Scientist: The target is a carph-isopro domain-containing protein from Bradyrhizobium elkanii, possibly just one domain: MTKRLSTIEEVISELGGPKAVAELTNRTSQSAVPMWKSRQRFPASTYAVMKAALRSHGADAPDSLWNNMVEAS

The starting nanobody is: QVKLEESGGGLVQAGGSLRLSCAASGSISSIDYIGWFRQAPGKEREFVADIHLSSGRPYYADSVKGRFTIYRDNYKNTVYLQMNSLKPEDTAVYYCNAEDSYRGDDYWGQGTQVTVSS

The two are predicted to dock like this:
């Protein structure tokens, strides 16, 4: 049974909040995750690690939340 | 290492225009996006616009859509923000930002002040 998330904020919360997501994605700046929220898109470089982490939480989210995943129309 | 140099800020009357420039140099081969955030006094830094370097596709915050245009120079690693129909609420320090897909690091310029008087 997979929990289907739909927003940037839901994904960040599911993965343990901004600090946990920064650590997961190997960001050294504490401002990285707040700026992804402002942008409303995750960097393309975080896709593989974040999707794997979501799977381990029994969760998923649309690919459109990541940069370069919305270029197919 | 990536360096970002901003220019083009200044004082302008409401309804006026400015063009900001951000020149990127150094180890830029893994940079996916270059764009702009802004921070007004007492407010959090907010997204303005960015551009996907390989496709040229722009993205805009709703508050600037239709007034601002982001574009790149095909021959130099420079990104421009054309700001038209400026309003006093556009007053802020504008920071250039580059997103590195390989390392996941963000790079920031020093900021350039834009002041829009009524």
């Amino acid at each position: 049974m997979t929990k289907r998330l739909s927003t940037i904020e839901e994904v960040i919360s599911e993965l343990g909040g901004p600090k946990a997501v920064a650590e997961l994605t190997n960001r050294t700046s504490q401002s990285a995750v707040p700026m992804w929220k402002s942008r409303q898109r995750f960097p393309a470089s975080t896709y593989a690690v974040m999707k794997a982490a979501l799977r381990s939480h029994g969760a998923d989210a649309p690919d459109s939340l990541w940069n370069n995943m919305v270029e197919a129309s | 290492q990536v360096k970002l140099e901003e220019s083009g800020g200044g004082l302008v009357q409401a309804g006026g225009s400015l063009r900001l420039s951000c020149a990127a140099s150094g180890s830029i081969s893994s940079i996916d996006y270059i764009g702009w955030f802004r921070q007004a006094p007492g407010k959090e830094r907010e997204f303005v616009a960015d551009i996907h370097l390989s496709s040229g596709r722009p993205y805009y915050a709703d508050s600037v859509k239709g007034r601002f245009t982001i574009y790149r120079d095909n021959y130099k690693n420079t990104v421009y923000l054309q700001m038209n129909s400026l309003k006093p609420e556009d007053t802020a320090v504008y920071y250039c930002n580059a997103e590195d897909s390989y390392r996941g690091d963000d790079y920031w310029g020093q900021g350039t002040q834009v002041t829009v008087s009524s």

Where do they meet?

Colleague: Numbering each chain sequentially, the site spans target residues 26 to 45 and 64 to 69, in helices and loops. Binder Asp50 in CDR2 forms salt bridges with target Arg39 and Arg41, and Glu99 in CDR3 with Arg27 and Arg39. The framework's Phe37 and Trp108 rest against target Met35. Every structure and outcome here comes from computation, not from experiment.

Scientist: What does the first step, D32E + H52Y + D106N, do?

Colleague: It is predicted to be beneficial and becomes the current lead. In CDR1, Glu32 hydrogen-bonds to target Ser45, where the shorter aspartate had no stable contact. In CDR2, Tyr52 trades histidine's hydrogen bond to target Asn68 for packing against Ala44 and Asn68. In CDR3, Asn106 settles against target Met35. This step alone cannot apportion the credit.

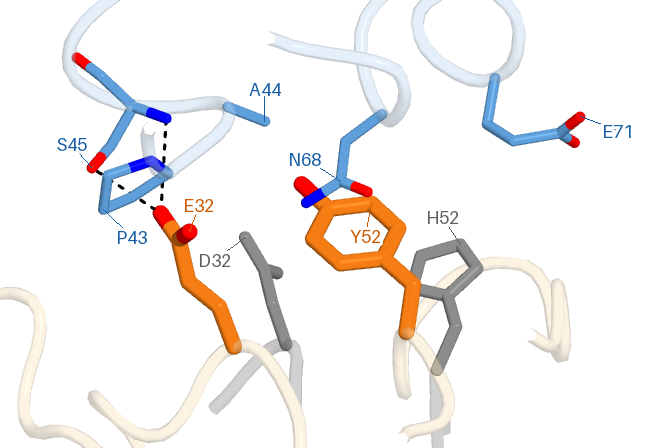
H52Y and D32E near target Ala44, Ser45 and Asn68, with old side chains gray, new ones orange and target residues blue. Throughout, dashed lines are the polar contacts of just the one model drawn; the description keeps to bonds found in a majority of the models.

Scientist: And Y102S, in CDR3?

Colleague: The prediction is beneficial, so Ser102 joins the lead. Both tyrosine and serine only graze target Asn26, leaving the gain unexplained by contacts.

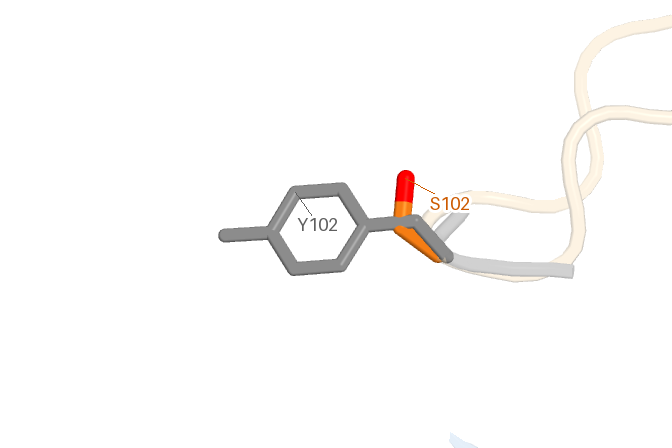
Y102S, with no target residue near enough to draw.

Scientist: What about E32T?

Colleague: That is predicted to be strongly deleterious. In the lead, Glu32 pairs with target Arg27 and hydrogen-bonds to Ser45's side chain and backbone. Threonine keeps none of this, probably lacking the necessary reach and charge.

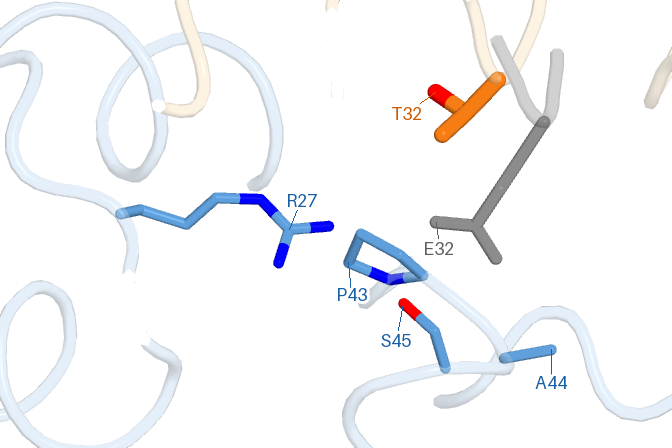
E32T beside target Arg27, Ala44 and Ser45.

Scientist: How does S102T fare?

Colleague: It comes out neutral in the predictions, so serine stays. Threonine also just brushes target Asn26, suggesting room for either small side chain.

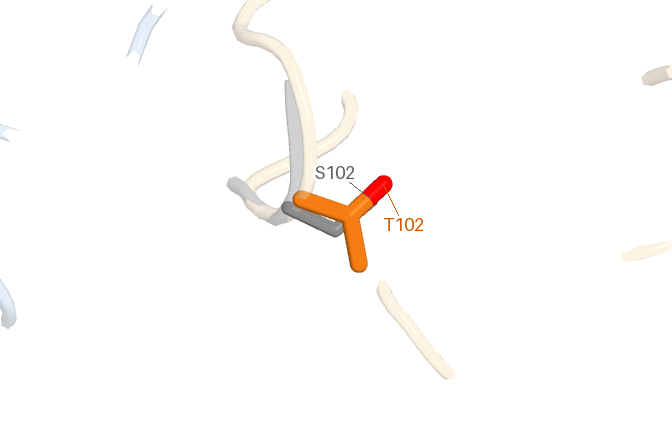
S102T, shown without target residues because none lies close enough.

Scientist: And Y52L?

Colleague: Also predicted to be neutral, and tyrosine stays. Leucine leans on target Asn68 instead of Ala44 and Asn67. Although binder Glu99 loses its salt bridge to target Arg27, an aliphatic side chain seems to serve about as well as the ring.

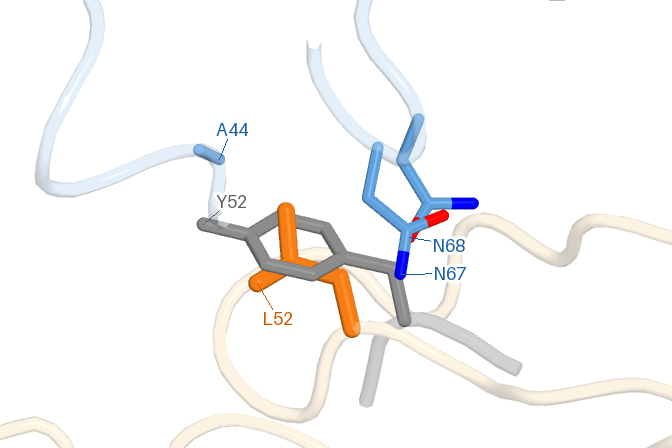
Y52L among target Ala44, Asn67 and Asn68.

Scientist: What happens with N106D?

Colleague: This reversal is predicted to be deleterious, which credits Asn106 on its own. Aspartate keeps the contacts with target Ser31 and Met35 and adds a hydrogen bond to Ser29, but binder Arg103 loses its backbone bonds to target Thr28 and Ser29. The charge may unsettle how CDR3 lies.

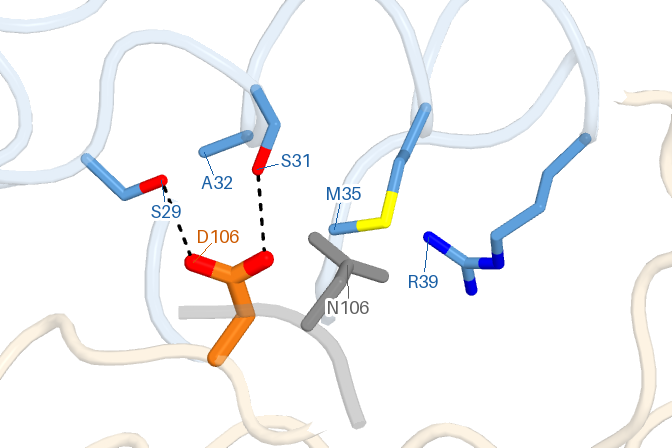
N106D with target Ser29, Ser31 and Met35.

Scientist: What about Y59W, in CDR2?

Colleague: A strongly beneficial effect is predicted, making this the current lead. Tyrosine lay against target Arg41 and Met69. Tryptophan lies against Arg41 and Asn67 and hydrogen-bonds to Arg39's backbone, presumably through its ring NH. Nearby, binder Arg57 now packs against target Asn67 and Met69, and binder Pro58's backbone bonds to Asn67. The larger ring appears to seat this whole stretch.

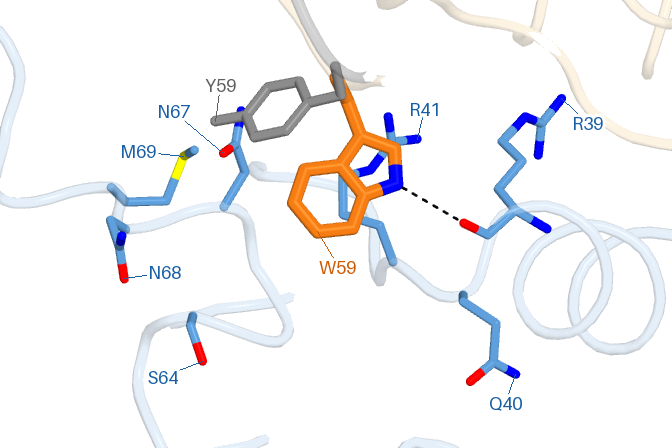
Y59W amid target Arg39, Arg41, Asn67 and Met69.

Scientist: And N106I?

Colleague: It is predicted to be strongly deleterious. In this lead, Asn106 touches target Met35 and hydrogen-bonds to Arg39. Isoleucine packs against Met35 and Ala32, but its side chain cannot hydrogen-bond, and several new CDR2 contacts disappear. Hydrophobic contact alone seems insufficient.

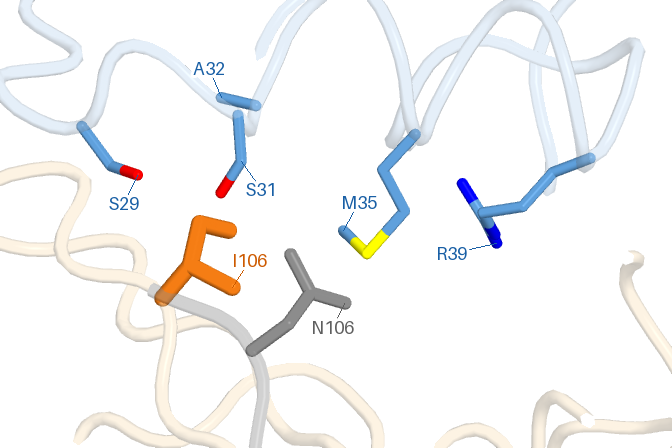
N106I near target Ala32, Met35 and Arg39.

Scientist: What comes of Y33I + R57G + E99H?

Colleague: The trio is predicted to be severely deleterious, with no reliable placement on the target. It removes Tyr33's packing against target Arg41 and Pro43, Arg57's against Asn67 and Met69, and Glu99's salt bridges, now with Arg39 and Arg41. Any of these losses could matter.

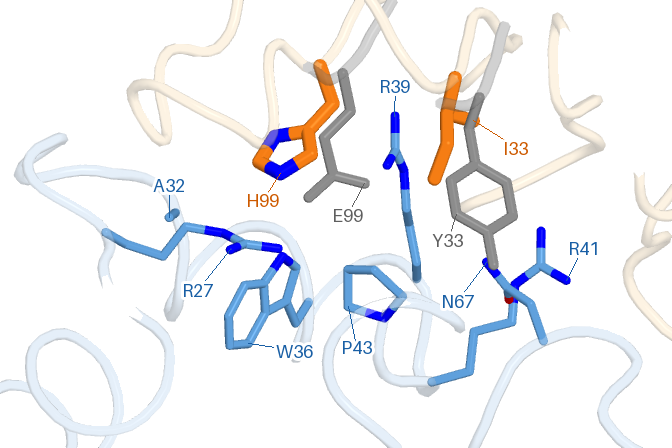
E99H and Y33I with target Trp36, Arg39, Arg41 and Pro43.

Scientist: How about N106S?

Colleague: Strongly deleterious, by prediction. Serine gives up target Met35 and Arg39 and merely skims Ala32. It is polar but probably too short, while asparagine combines reach with an uncharged, hydrogen-bonding amide.

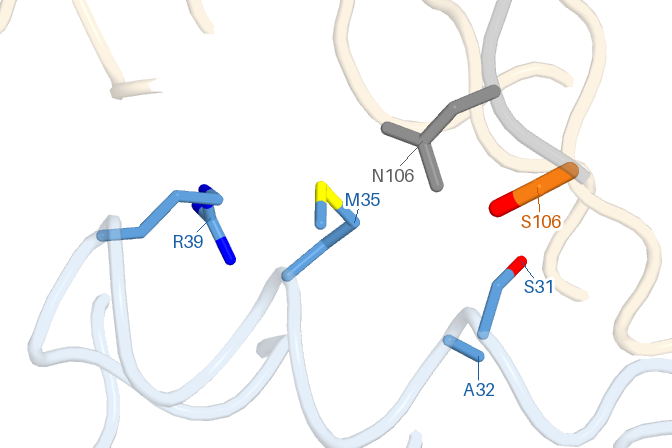
N106S beside target Ala32, Met35 and Arg39.

Scientist: And D50N + Y52S + P58A?

Colleague: These CDR2 mutations are predicted to be strongly deleterious, leaving the binding mode uncertain. They remove the charge facing target Arg39 and Arg41, the ring against Ala44, and the proline whose backbone bonds to Asn67. Their effects cannot be separated here.

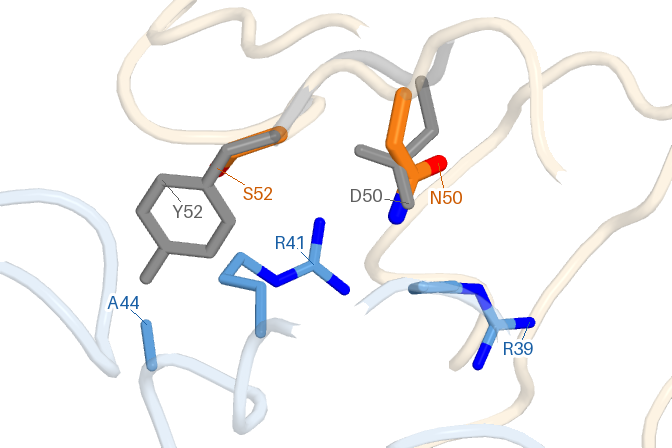
D50N and Y52S overlaid on the lead's pose, near target Arg39, Arg41 and Ala44.

Scientist: What does R57D + N97W + S101T do?

Colleague: The predicted effect is strongly deleterious. Asp57 abandons target Asn67 and Met69 and hardly reaches Asn68. In CDR3, Trp97 loses asparagine's hydrogen bond to target Arg39, while Thr101 gains packing against Ser45. The losses apparently outweigh that gain, though no single mutation can be blamed.

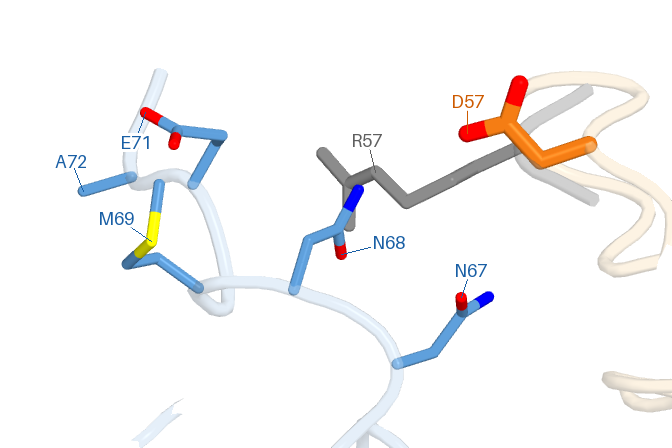
R57D near target Asn67, Asn68 and Met69.

Scientist: What about G104F, in CDR3?

Colleague: It is predicted to be severely deleterious, and no dependable pose emerges. Gly104 lightly touches target Arg27, Ser29, Ser31 and Ala32. A phenyl ring may not fit there, or the loop may need glycine's flexibility.

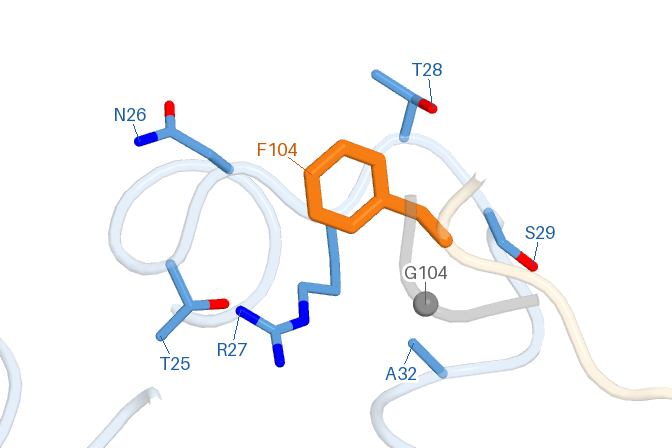
G104F placed on the lead's pose, beside target Arg27, Ser29 and Ala32.

Scientist: And D50S by itself?

Colleague: Again the prediction is strongly deleterious, without a trustworthy pose. Short, uncharged serine cannot replace the salt bridges to target Arg39 and Arg41, which suggests Asp50 anchors the interface.

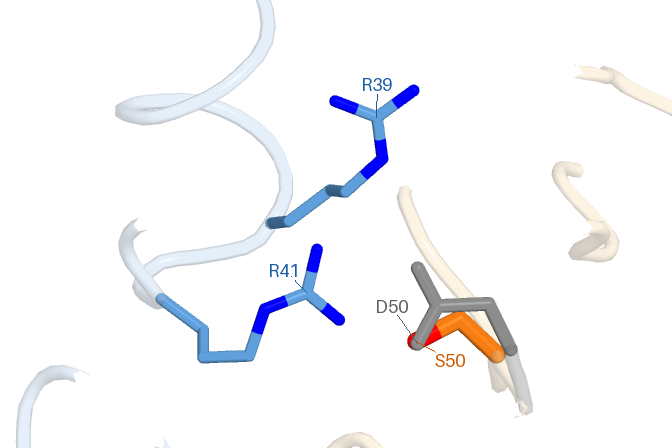
D50S superimposed on the lead's pose, with target Arg39 and Arg41.

Scientist: What about D50E?

Colleague: That too is predicted to be strongly deleterious. Both salt bridges survive, but binder Arg57 and Pro58 lose hold of target Asn67, and Arg57 of Met69. The extra methylene may displace CDR2, so length seems to matter alongside charge.

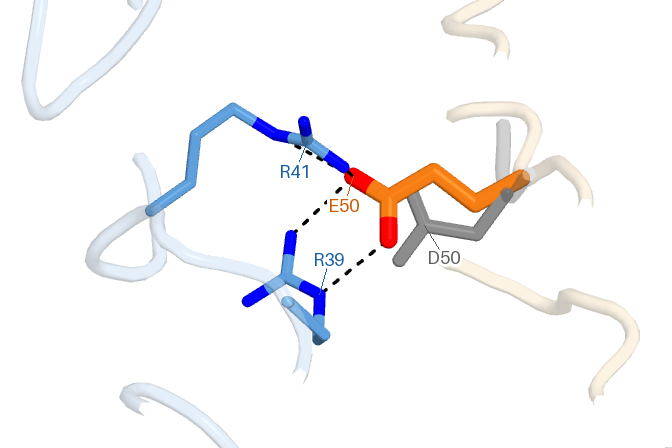
D50E facing target Arg39 and Arg41.

Scientist: And D50E + Y52H + S101P?

Colleague: The combination is predicted to be strongly deleterious and cannot be placed with confidence. Besides lengthening the acid, it replaces the tyrosine against target Ala44 and puts a rigid proline where serine skimmed target Arg27 and Ser45. D50E already fares badly alone, so the others' roles are unclear.

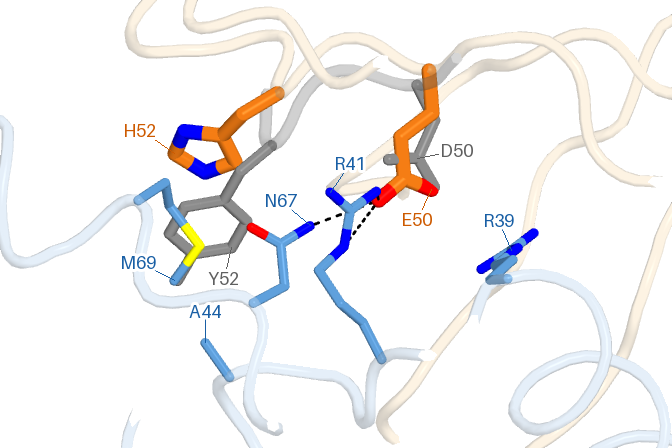
D50E and Y52H near target Arg39, Arg41 and Ala44.

Scientist: How does E32T + W59Y + N106D fare?

Colleague: It is predicted to be severely deleterious, with no convincing pose. It replaces the residues bonding to target Arg27, Ser45 and Arg39's backbone, plus the amide beside Met35. Each incoming residue has already lost an individual comparison.

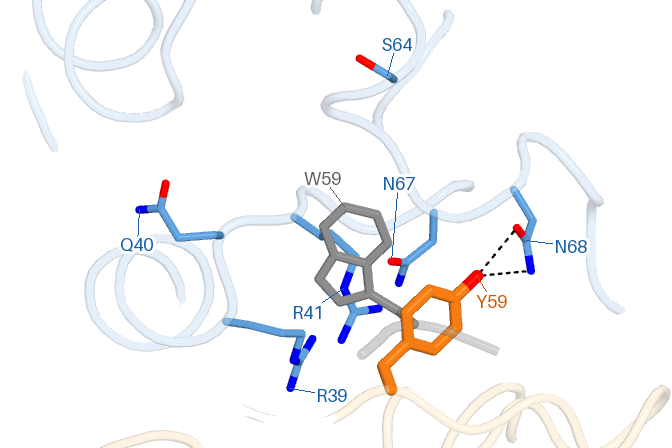
W59Y with target Arg39, Arg41 and Asn67.

Scientist: What about D105L, in CDR3?

Colleague: Predictions make it strongly deleterious. Aspartate and leucine both scarcely touch target Ser29, yet CDR2 contacts with target Asn67 and Met69 vanish. The local contacts don't explain why.

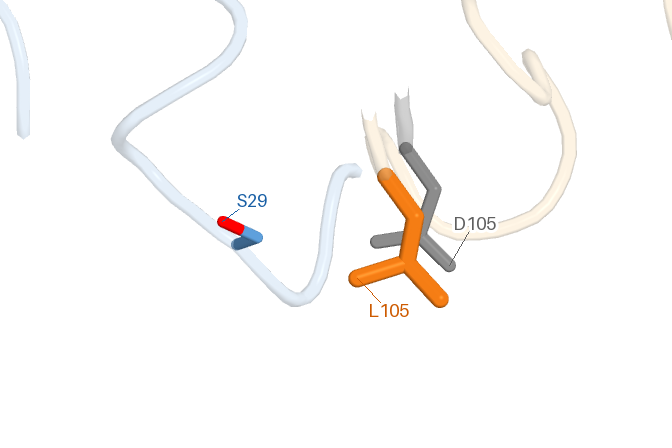
D105L beside target Ser29.

Scientist: And P58L?

Colleague: This mutation is predicted to be strongly deleterious. Leu58 loses the backbone bond to target Asn67, Arg57 leaves that same residue, and Trp59 loses its bond to target Arg39. Proline's rigidity probably holds both binder neighbours in place.

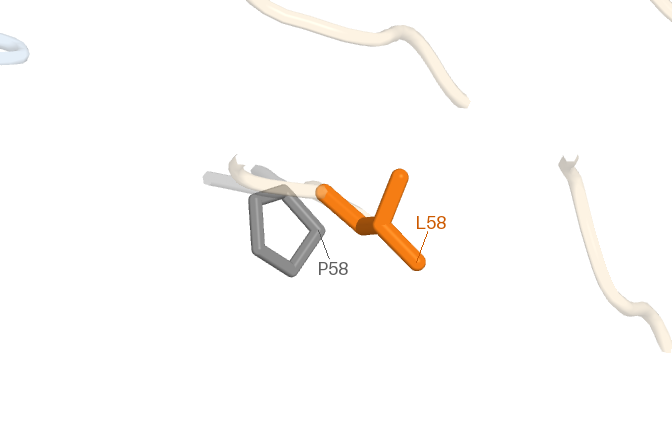
P58L, with no target residue within drawing range.

Scientist: Which design is best overall?

Colleague: The one carrying D32E + H52Y + Y59W + Y102S + D106N, predicted to be far better than the start, with a confidently modelled interface: QVKLEESGGGLVQAGGSLRLSCAASGSISSIEYIGWFRQAPGKEREFVADIYLSSGRPWYADSVKGRFTIYRDNYKNTVYLQMNSLKPEDTAVYYCNAEDSSRGDNYWGQGTQVTVSS

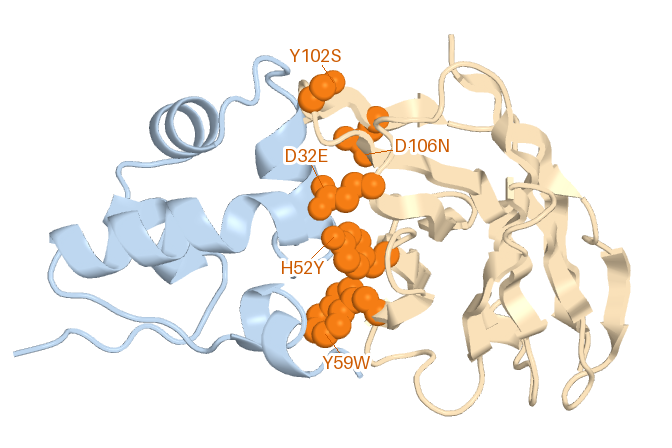
The final complex, with the target pale blue, the binder pale orange and side chains that differ from the start as orange spheres.

Scientist: So what does this target want from a binder?

Colleague: The predictions favor well-placed acids facing its arginines: Asp50 at Arg39 and Arg41, and the longer Glu32 at Arg27 and Ser45. Binder Glu99, Tyr33 and Asn97 also engage those central arginines, though none is varied alone.

In CDR2, they favor Trp59 against target Arg39, Arg41 and Asn67, with rigid Pro58 beside it and Arg57 reaching Met69. Binder position 52 accepts tyrosine or leucine. In CDR3, they favor asparagine at 106, glycine at 104, aspartate at 105 and a small polar residue at 102, while framework Phe37 and Trp108 cover target Met35.

They argue against neutralizing or lengthening Asp50, shortening Glu32, replacing Asn106 with an acidic, hydrophobic or smaller residue, and putting bulky hydrophobic side chains at 58, 104 or 105, even where the existing side chain makes little contact.